The target is an isochorismatase family protein from Lactobacillales: ENTIITSPHKIFGPESNDLALQLRKNGIDTVILAGMNANLCVDSHLRELVESGFHVHVAADATGAPGQEAYDAAITNFGFVADRTMSTAEVLEEL

The starting design is a 63-residue minibinder: LIIDENFLRMMKKFEKEEDDDDDDDDDEKFMKKQFKKILKLEKLAATKERKNGNKITIVFFFV

This is the structural model for those sequences.
Amino acid sequence: ENTIITSPHKIFGPESNDLALQLRKNGIDTVILAGMNANLCVDSHLRELVESGFHVHVAADATGAPGQEAYDAAITNFGFVADRTMSTAEVLEEL
Amino acid sequence: LIIDENFLRMMKKFEKEEDDDDDDDDDEKFMKKQFKKILKLEKLAATKERKNGNKITIVFFFV
Repeated sequence: ENTIITSPHKIFGPESNDLALQLRKNGIDTVILAGMNANLCVDSHLRELVESGFHVHVAADATGAPGQEAYDAAITNFGFVADRTMSTAEVLEEL
Repeated sequence: LIIDENFLRMMKKFEKEEDDDDDDDDDEKFMKKQFKKILKLEKLAATKERKNGNKITIVFFFV
């Protein structure tokens, strides 16, 4: 079992953490995002990683947000930005 | 897989205090349900062996 712990982001996006370093160091070109909050740090990482040249997917049913309205807005934006939005089952298949 | 240090802290808090706060308002209940789903995926993904040669990973965040 091989779990990499990245430093915490300071605001919302990856500019302040070492995620991109860890991804490149480990030869990763495709990233699935999950966690909270969908409309905040997940959204920011999605956009910045896409801009950095990664293939980025979101495990939509493994994200969350403060309230349904924020969650729905984030899911909508994932559809415009991510290569795919995926279910948990699809994620486990791809891993 | 990759986890954010904030996410790791929340995992540990959840394991220690999972029986506190049965009083939460609707937004807190909504977020707790969502976090349980997220944690379920993390646990399942962590038990899958990821070998050298895979160019895909999953990353978990917490604000």

The site has three parts. The binder's first strand pairs with target Asn2 to Thr6, its second strand runs along target Thr30 to Met36, and its second helix covers target Met36, Ala62 and Leu92. All structures and effects here are computed, so a prediction decides each verdict, with no assay behind it.

Each variant is built on, and compared with, the best design so far, called the reference. Mutated residues belong to the binder, and their contact partners to the target.

We begin with Leu1Val, Ile2Leu and Ala45Tyr. Leu1 touches target Thr3, Ile2 lies against Ile4, Thr6, Leu19 and Leu23, and Ala45 grazes Leu92 and Leu95. The predicted effect on binding is a reduction. Tyr45 meets Leu95, but Val1 loses Thr3 and Leu2 trades Leu23 for Gln22, possibly a poorer hydrophobic fit.

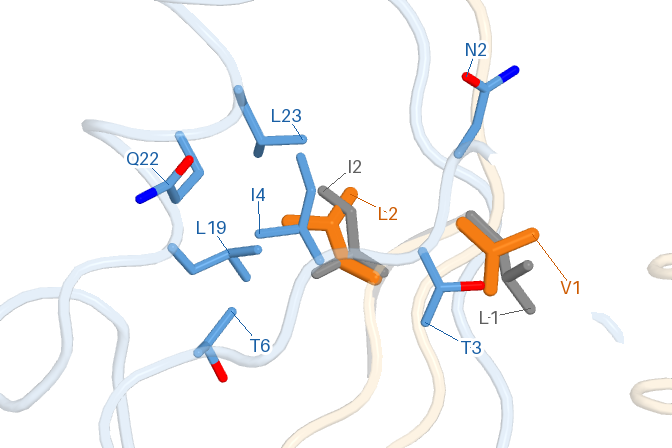
Ile2Leu and Leu1Val, with old side chains gray, new ones orange, and target residues including Thr3, Leu19 and Leu23 blue. The close-ups each come from a single predicted structure, whose polar contacts are dashed; some don't hold up in repeat predictions, and the text doesn't count them.

Ile3Leu alters a residue resting on target Thr3 and Ile5. If it is introduced, the computed verdict for binding is no change. Leucine keeps both contacts and the strand pairing, so either isomer seems to serve.

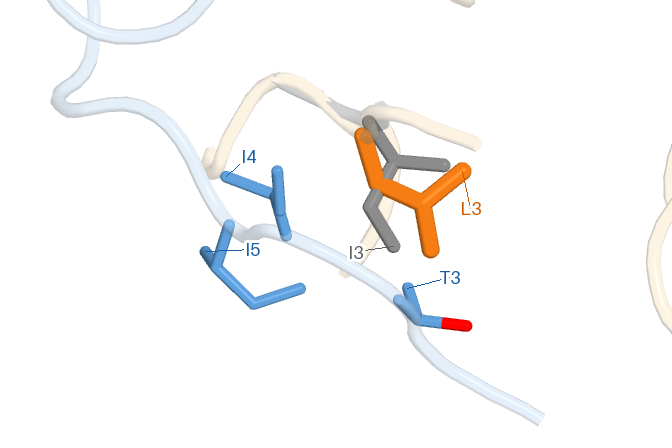
Ile3Leu beside target Thr3, Ile4 and Ile5.

Next come Arg50Lys, Lys55Arg and Val59Pro. Arg50 brushes target Leu95, Lys55 pairs with Asp29 and Thr30, and Val59 pairs with Ile32 and Ala34. The set is strongly unfavorable for predicted binding. Arg55 now pairs with Ile32 and Pro59 with Met36, so the strand has slipped out of its register. Proline, which lacks a backbone NH, is the likeliest cause.

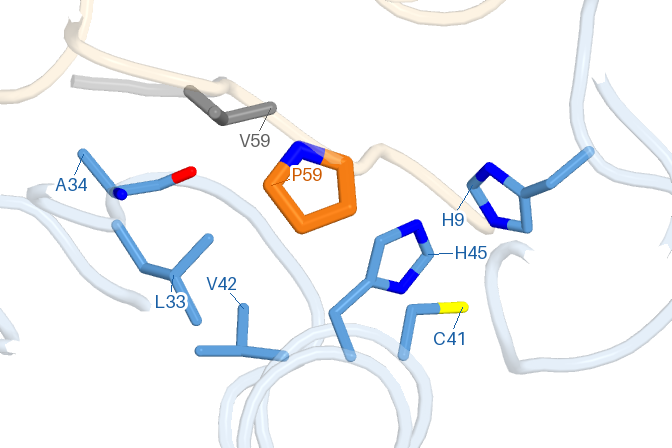
Val59Pro near target Ala34, Val42 and His45, with the old binder laid onto the new pose.

Asn54Lys changes a loop residue that scarcely reaches target Ile28. Its modelled effect on binding is neutral. Lysine hydrogen-bonds to the Glu94 backbone, but such a bond from a flexible loop may be worth little.

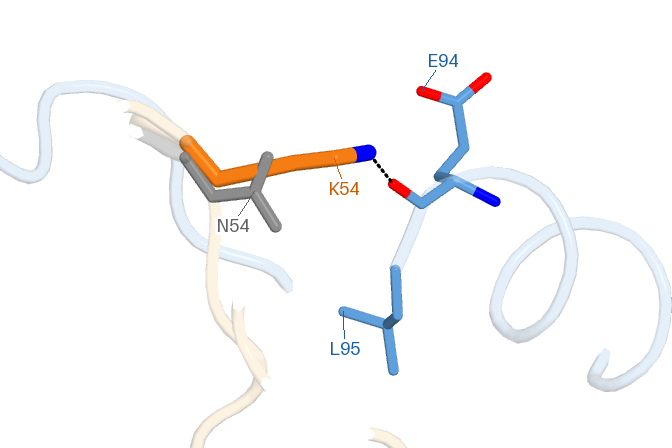
Asn54Lys with target Glu94 and Leu95.

Now take Leu1Val, Met31Phe and Lys37Ala. Leu1 contacts target Thr3, Met31 spans Met36, Ala65 and Pro66, and Lys37 skims Asp61. With these introduced, the predicted verdict for binding is improvement, and this variant becomes the reference. Val1 loses Thr3, Phe31 keeps only Met36, and Ala37 stays peripheral, so the contacts do not explain the gain.

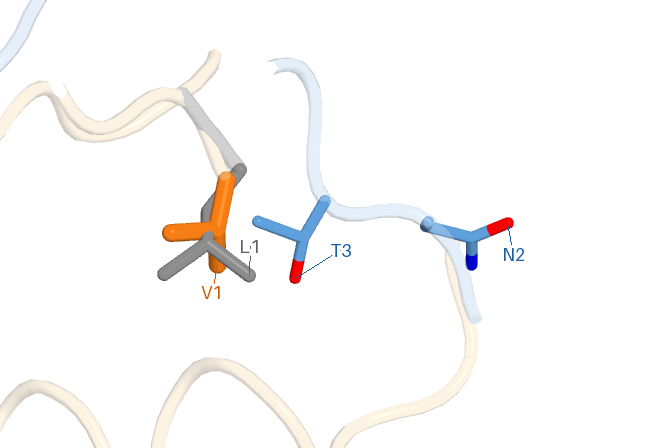
Leu1Val beside target Asn2 and Thr3.

Consider Asp4Ser, Leu41Phe and Val63Asn. Asp4 hydrogen-bonds to target His9, Leu41 sits among Ala62, Thr88, Val91 and Leu92, and Val63 touches Phe12 and Cys41. The combination is neutral for predicted binding. Ser4 loses the His9 bond, Phe41 adds Ala59, and the Asn63 side chain bonds to the Asn37 backbone. Gains and losses may cancel.

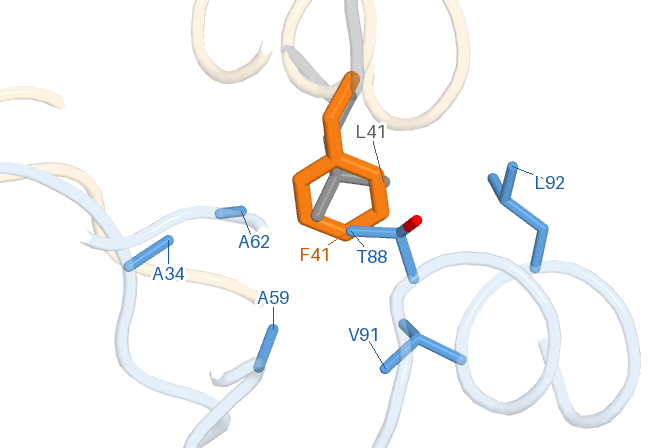
Leu41Phe among target Ala59, Ala62, Val91 and Leu92.

Another variant combines Val1Gln, Leu41Phe and Phe62Tyr. Val1 pairs with target Asn2 and Ile4, Leu41 occupies the same pocket, and Phe62 leans on Met36. The expected effect on binding is a reduction. Gln1 gains Thr3 but loses the Asn2 pairing, Phe41 reaches Ala34 and Ala59, and Tyr62 adds a backbone bond to Met36. The pocket may be crowded, though no mutation is isolated.

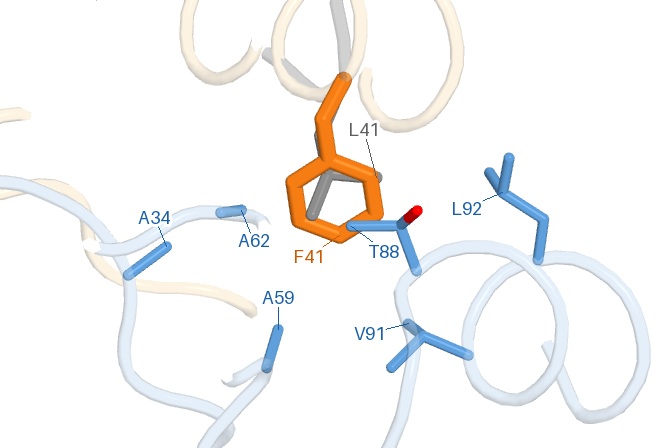
Leu41Phe with target Ala34, Ala59 and Thr88.

Ile3Val, Glu5Asp and Phe61Leu each shorten a side chain. Ile3 touches target Thr3 and Ile5, Glu5 meets Pro8, and Phe61 contacts Leu19, Leu33, Cys41 and His45. The computed verdict for binding is no change. Val3 keeps its partners, Asp5 adds a bond to Ser7, and Leu61 exchanges Leu19 and Leu33 for Val42. The ring at binder position 61 appears dispensable.

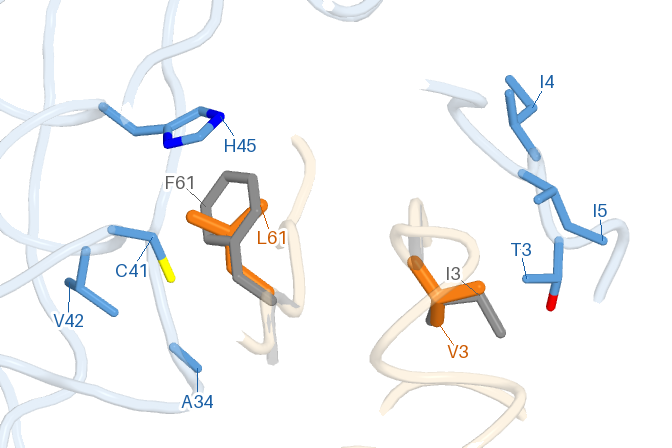
Phe61Leu and Ile3Val with target Thr3, Ile5, Val42 and His45.

Val63Asn alone replaces the terminal valine lying against target Phe12 and Cys41. It is favorable for predicted binding and joins the reference. Asparagine keeps the backbone pairing with Met36 and hydrogen-bonds to His9. A small amide probably suits this end of the strand, where polar partners are within reach.

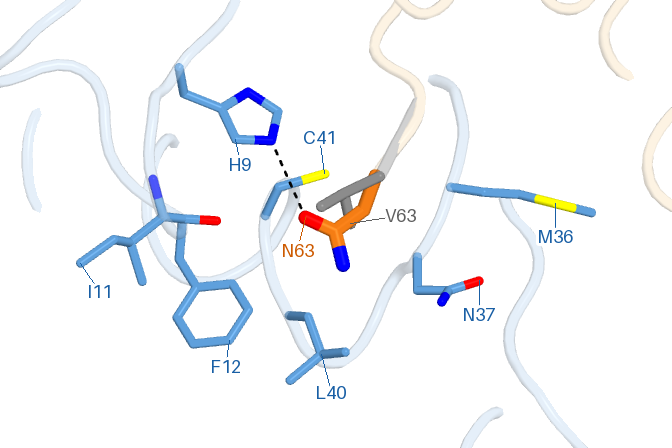
Val63Asn near target His9, Phe12, Met36 and Cys41.

We turn to Val1Pro, Phe31Met and Asn54Lys. Val1 pairs with target Ile4, Phe31 rests on Met36, and Asn54 grazes Ile28. The modelled effect on binding is a reduction. Yet Pro1 gains Thr3, Met31 regains Ala65 and Pro66, and Lys54 reaches Leu95. Binder Gln34 loses target Met36, which may matter, but the contacts give no clear cause.

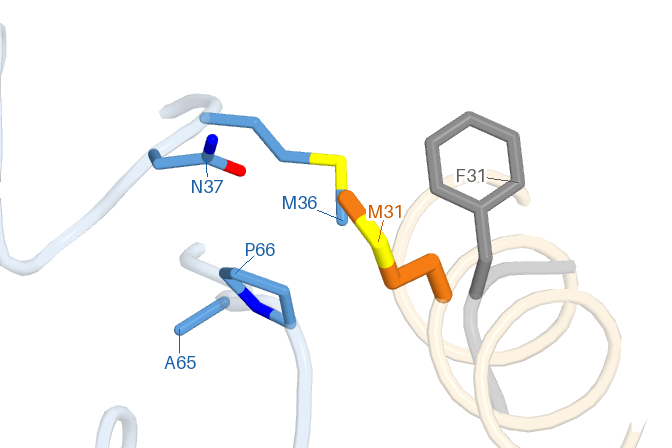
Phe31Met with target Met36, Ala65 and Pro66.

Leu8Glu puts a charge on the first helix, where leucine only brushes target Ile5. If it is introduced, the expected verdict for binding is no change. Glutamate makes equally little contact, so its charge can probably stay in water.

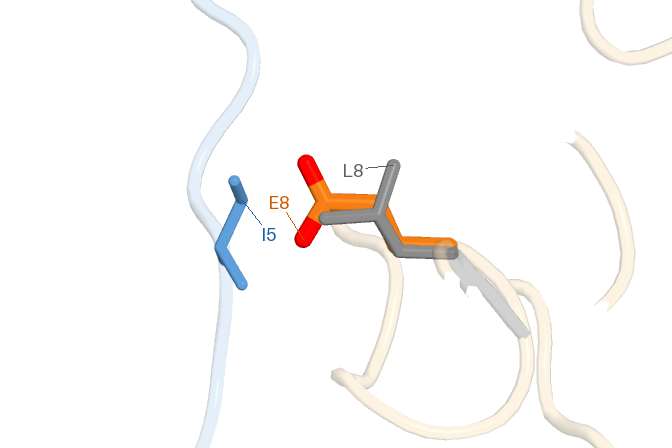
Leu8Glu beside target Ile5.

Lys55Asn, Phe61Tyr and Asn63His come together. Lys55 pairs with target Asp29 and Thr30, Phe61 touches Leu19, Leu33 and His45, and Asn63 bonds to His9. They are unfavorable for predicted binding. Asn55 and Tyr61 add hydrogen bonds to Asp29 and His45 respectively, but Tyr61 leaves Leu33 and His63 loses His9. The new bonds may not repay the cost of taking polar groups out of water.

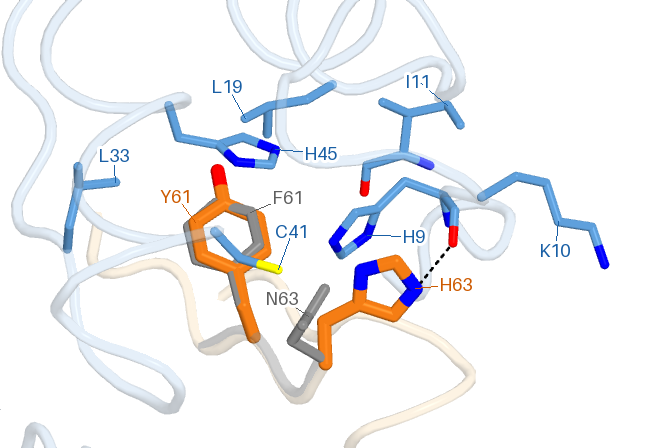
Phe61Tyr and Asn63His near target His9, Leu33, Cys41 and His45.

Leu41Phe by itself enlarges the residue held by target Ala62, Thr88, Val91 and Leu92. Its computed effect on binding is a reduction. The ring keeps these partners and adds Ala59, so lost contact is not the explanation. Leucine's shape probably fits better, and Val63Asn may have masked this cost in the earlier neutral combination.

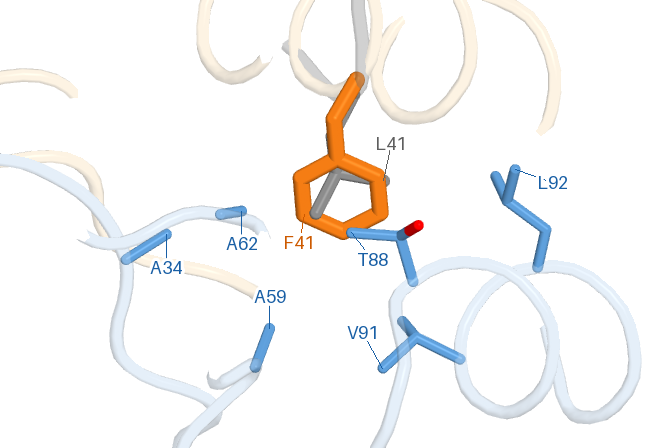
Leu41Phe amid target Ala59, Ala62, Thr88 and Leu92.

Ile2Lys, Ile56Glu and Phe61His make hydrophobic positions polar. Ile2 touches target Ile4, Thr6 and Leu19, Ile56 covers Thr30 and Ile32, and Phe61 meets Leu19, Leu33 and His45. The predicted verdict for binding is severe impairment. Lys2 loses its packing, Glu56 lies near the like-charged Glu94, and His61 leaves both leucines. Lost burial and repulsion plausibly combine.

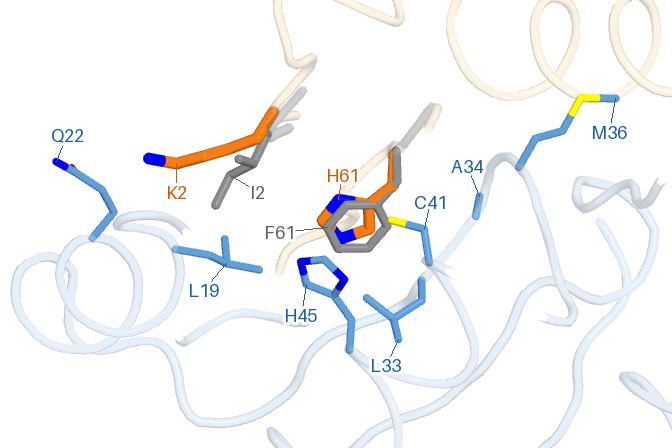
Phe61His and Ile2Lys with target Leu19, Gln22, Leu33 and His45.

Now consider Ile38Tyr, Lys55Ile and Ile58Ser. Ile38 nestles against target Gly35, Met36, Ala62 and Thr63, Lys55 pairs with Asp29 and Thr30, and Ile58 touches Ile32. The set is highly unfavorable for modelled binding. The binder cannot be placed reliably, so its new contacts are unknown. Crowding by tyrosine and lost burial with serine are only possibilities.

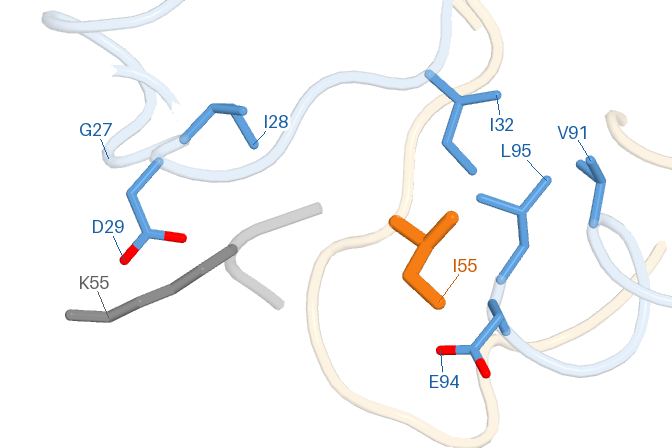
Lys55Ile near target Ile28 and Asp29, with the variant laid onto the reference pose.

Val59Leu lengthens a second-strand residue that contacts target Leu19 and Val31. The expected effect on binding is a reduction. Leucine swaps Val31 for Leu33, while binder Phe61 loses target Leu19. The longer side chain may disturb its neighbor, and it lacks the beta branching that favors strands.

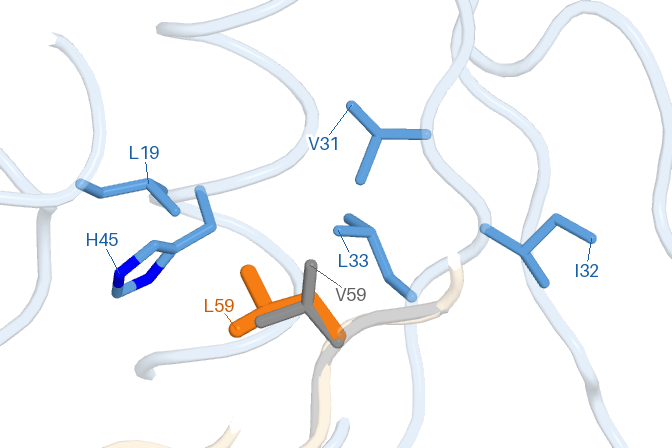
Val59Leu among target Leu19, Val31 and Leu33.

Ile2Phe, Ile3Leu and Ile58Val all preserve hydrophobicity. Ile2 touches target Ile4, Thr6 and Leu19, Ile3 meets Thr3 and Ile5, and Ile58 rests on Ile32. The computed verdict for binding is no change. Phe2 leaves Thr6 and spreads to Gln22, Leu23, Asn26 and Ile28, Leu3 keeps its partners, and Val58 adds Leu95. Binder Leu41 and Lys48 lose target Leu92, perhaps offsetting these additions.

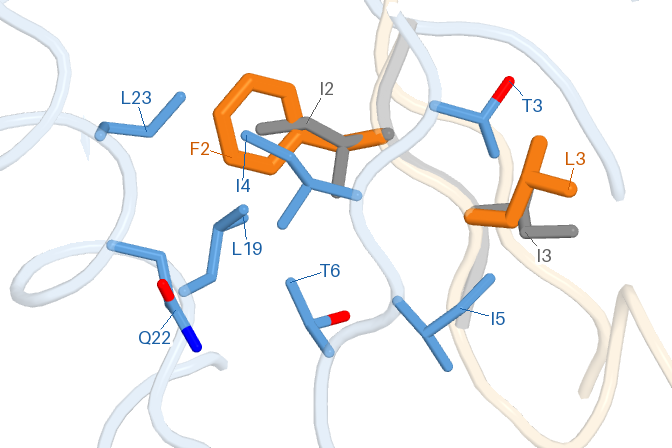
Ile2Phe and Ile3Leu with target Ile4, Ile5, Leu19 and Leu23.

Take Ile3Leu, Phe61Val and Phe62Tyr. Ile3 lies on target Thr3 and Ile5, Phe61 on Leu19, Leu33 and His45, and Phe62 on Met36. The combination is favorable for predicted binding and becomes the reference. Leu3 holds its contacts, Val61 settles against Cys41, Val42 and His45, and the Tyr62 backbone bonds to His9. Since Ile3Leu alone is neutral in the starting design, the gain probably involves position 61, position 62 or both, perhaps through valine's compact, strand-favoring shape.

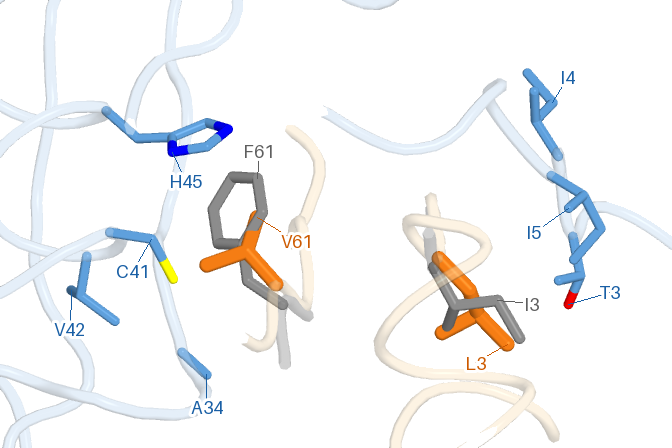
Phe61Val and Ile3Leu with target Ile5, Cys41, Val42 and His45.

This variant is the best overall, carrying Leu1Val, Ile3Leu, Met31Phe, Lys37Ala, Phe61Val, Phe62Tyr and Val63Asn. Its interface is modelled with confidence, and its predicted binding is far better than at the start. Its sequence is: VILDENFLRMMKKFEKEEDDDDDDDDDEKFFKKQFKAILKLEKLAATKERKNGNKITIVFVYN

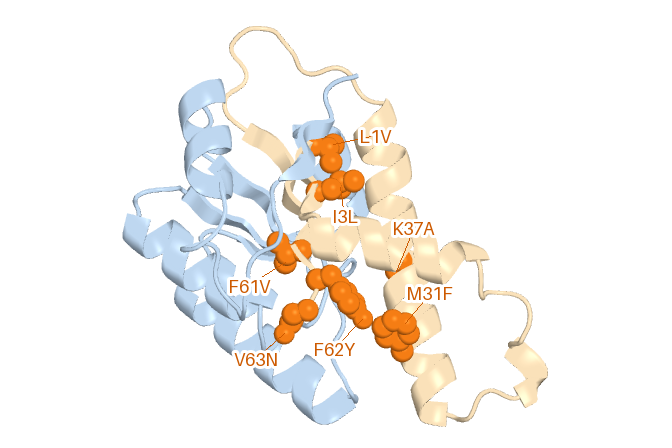
The final complex, with the target pale blue, the binder pale orange, and side chains that differ from the start as orange spheres.

For this target, the predictions favor two binder strands paired in register with the target backbone. Their hydrophobic side chains at positions 2, 56, 58 and 59 cover target Ile4, Leu19, Val31 and Ile32, with valine preferred over leucine at 59. Position 3 accepts several aliphatic residues, and a compact hydrophobe suffices at 61. On the helix, binder Ile38 and Leu41 lie around target Ala62, while binder Phe31 and Phe35 cover target Met36. Position 63 favors asparagine, which in the final design bonds to the backbone of target Asn37 and Cys41.

The predictions argue against phenylalanine at binder position 41. On the less direct evidence of combined mutations, they also discourage proline within the second strand, charges at 2 and 56, and a bulky residue at 38 together with a polar one at 58.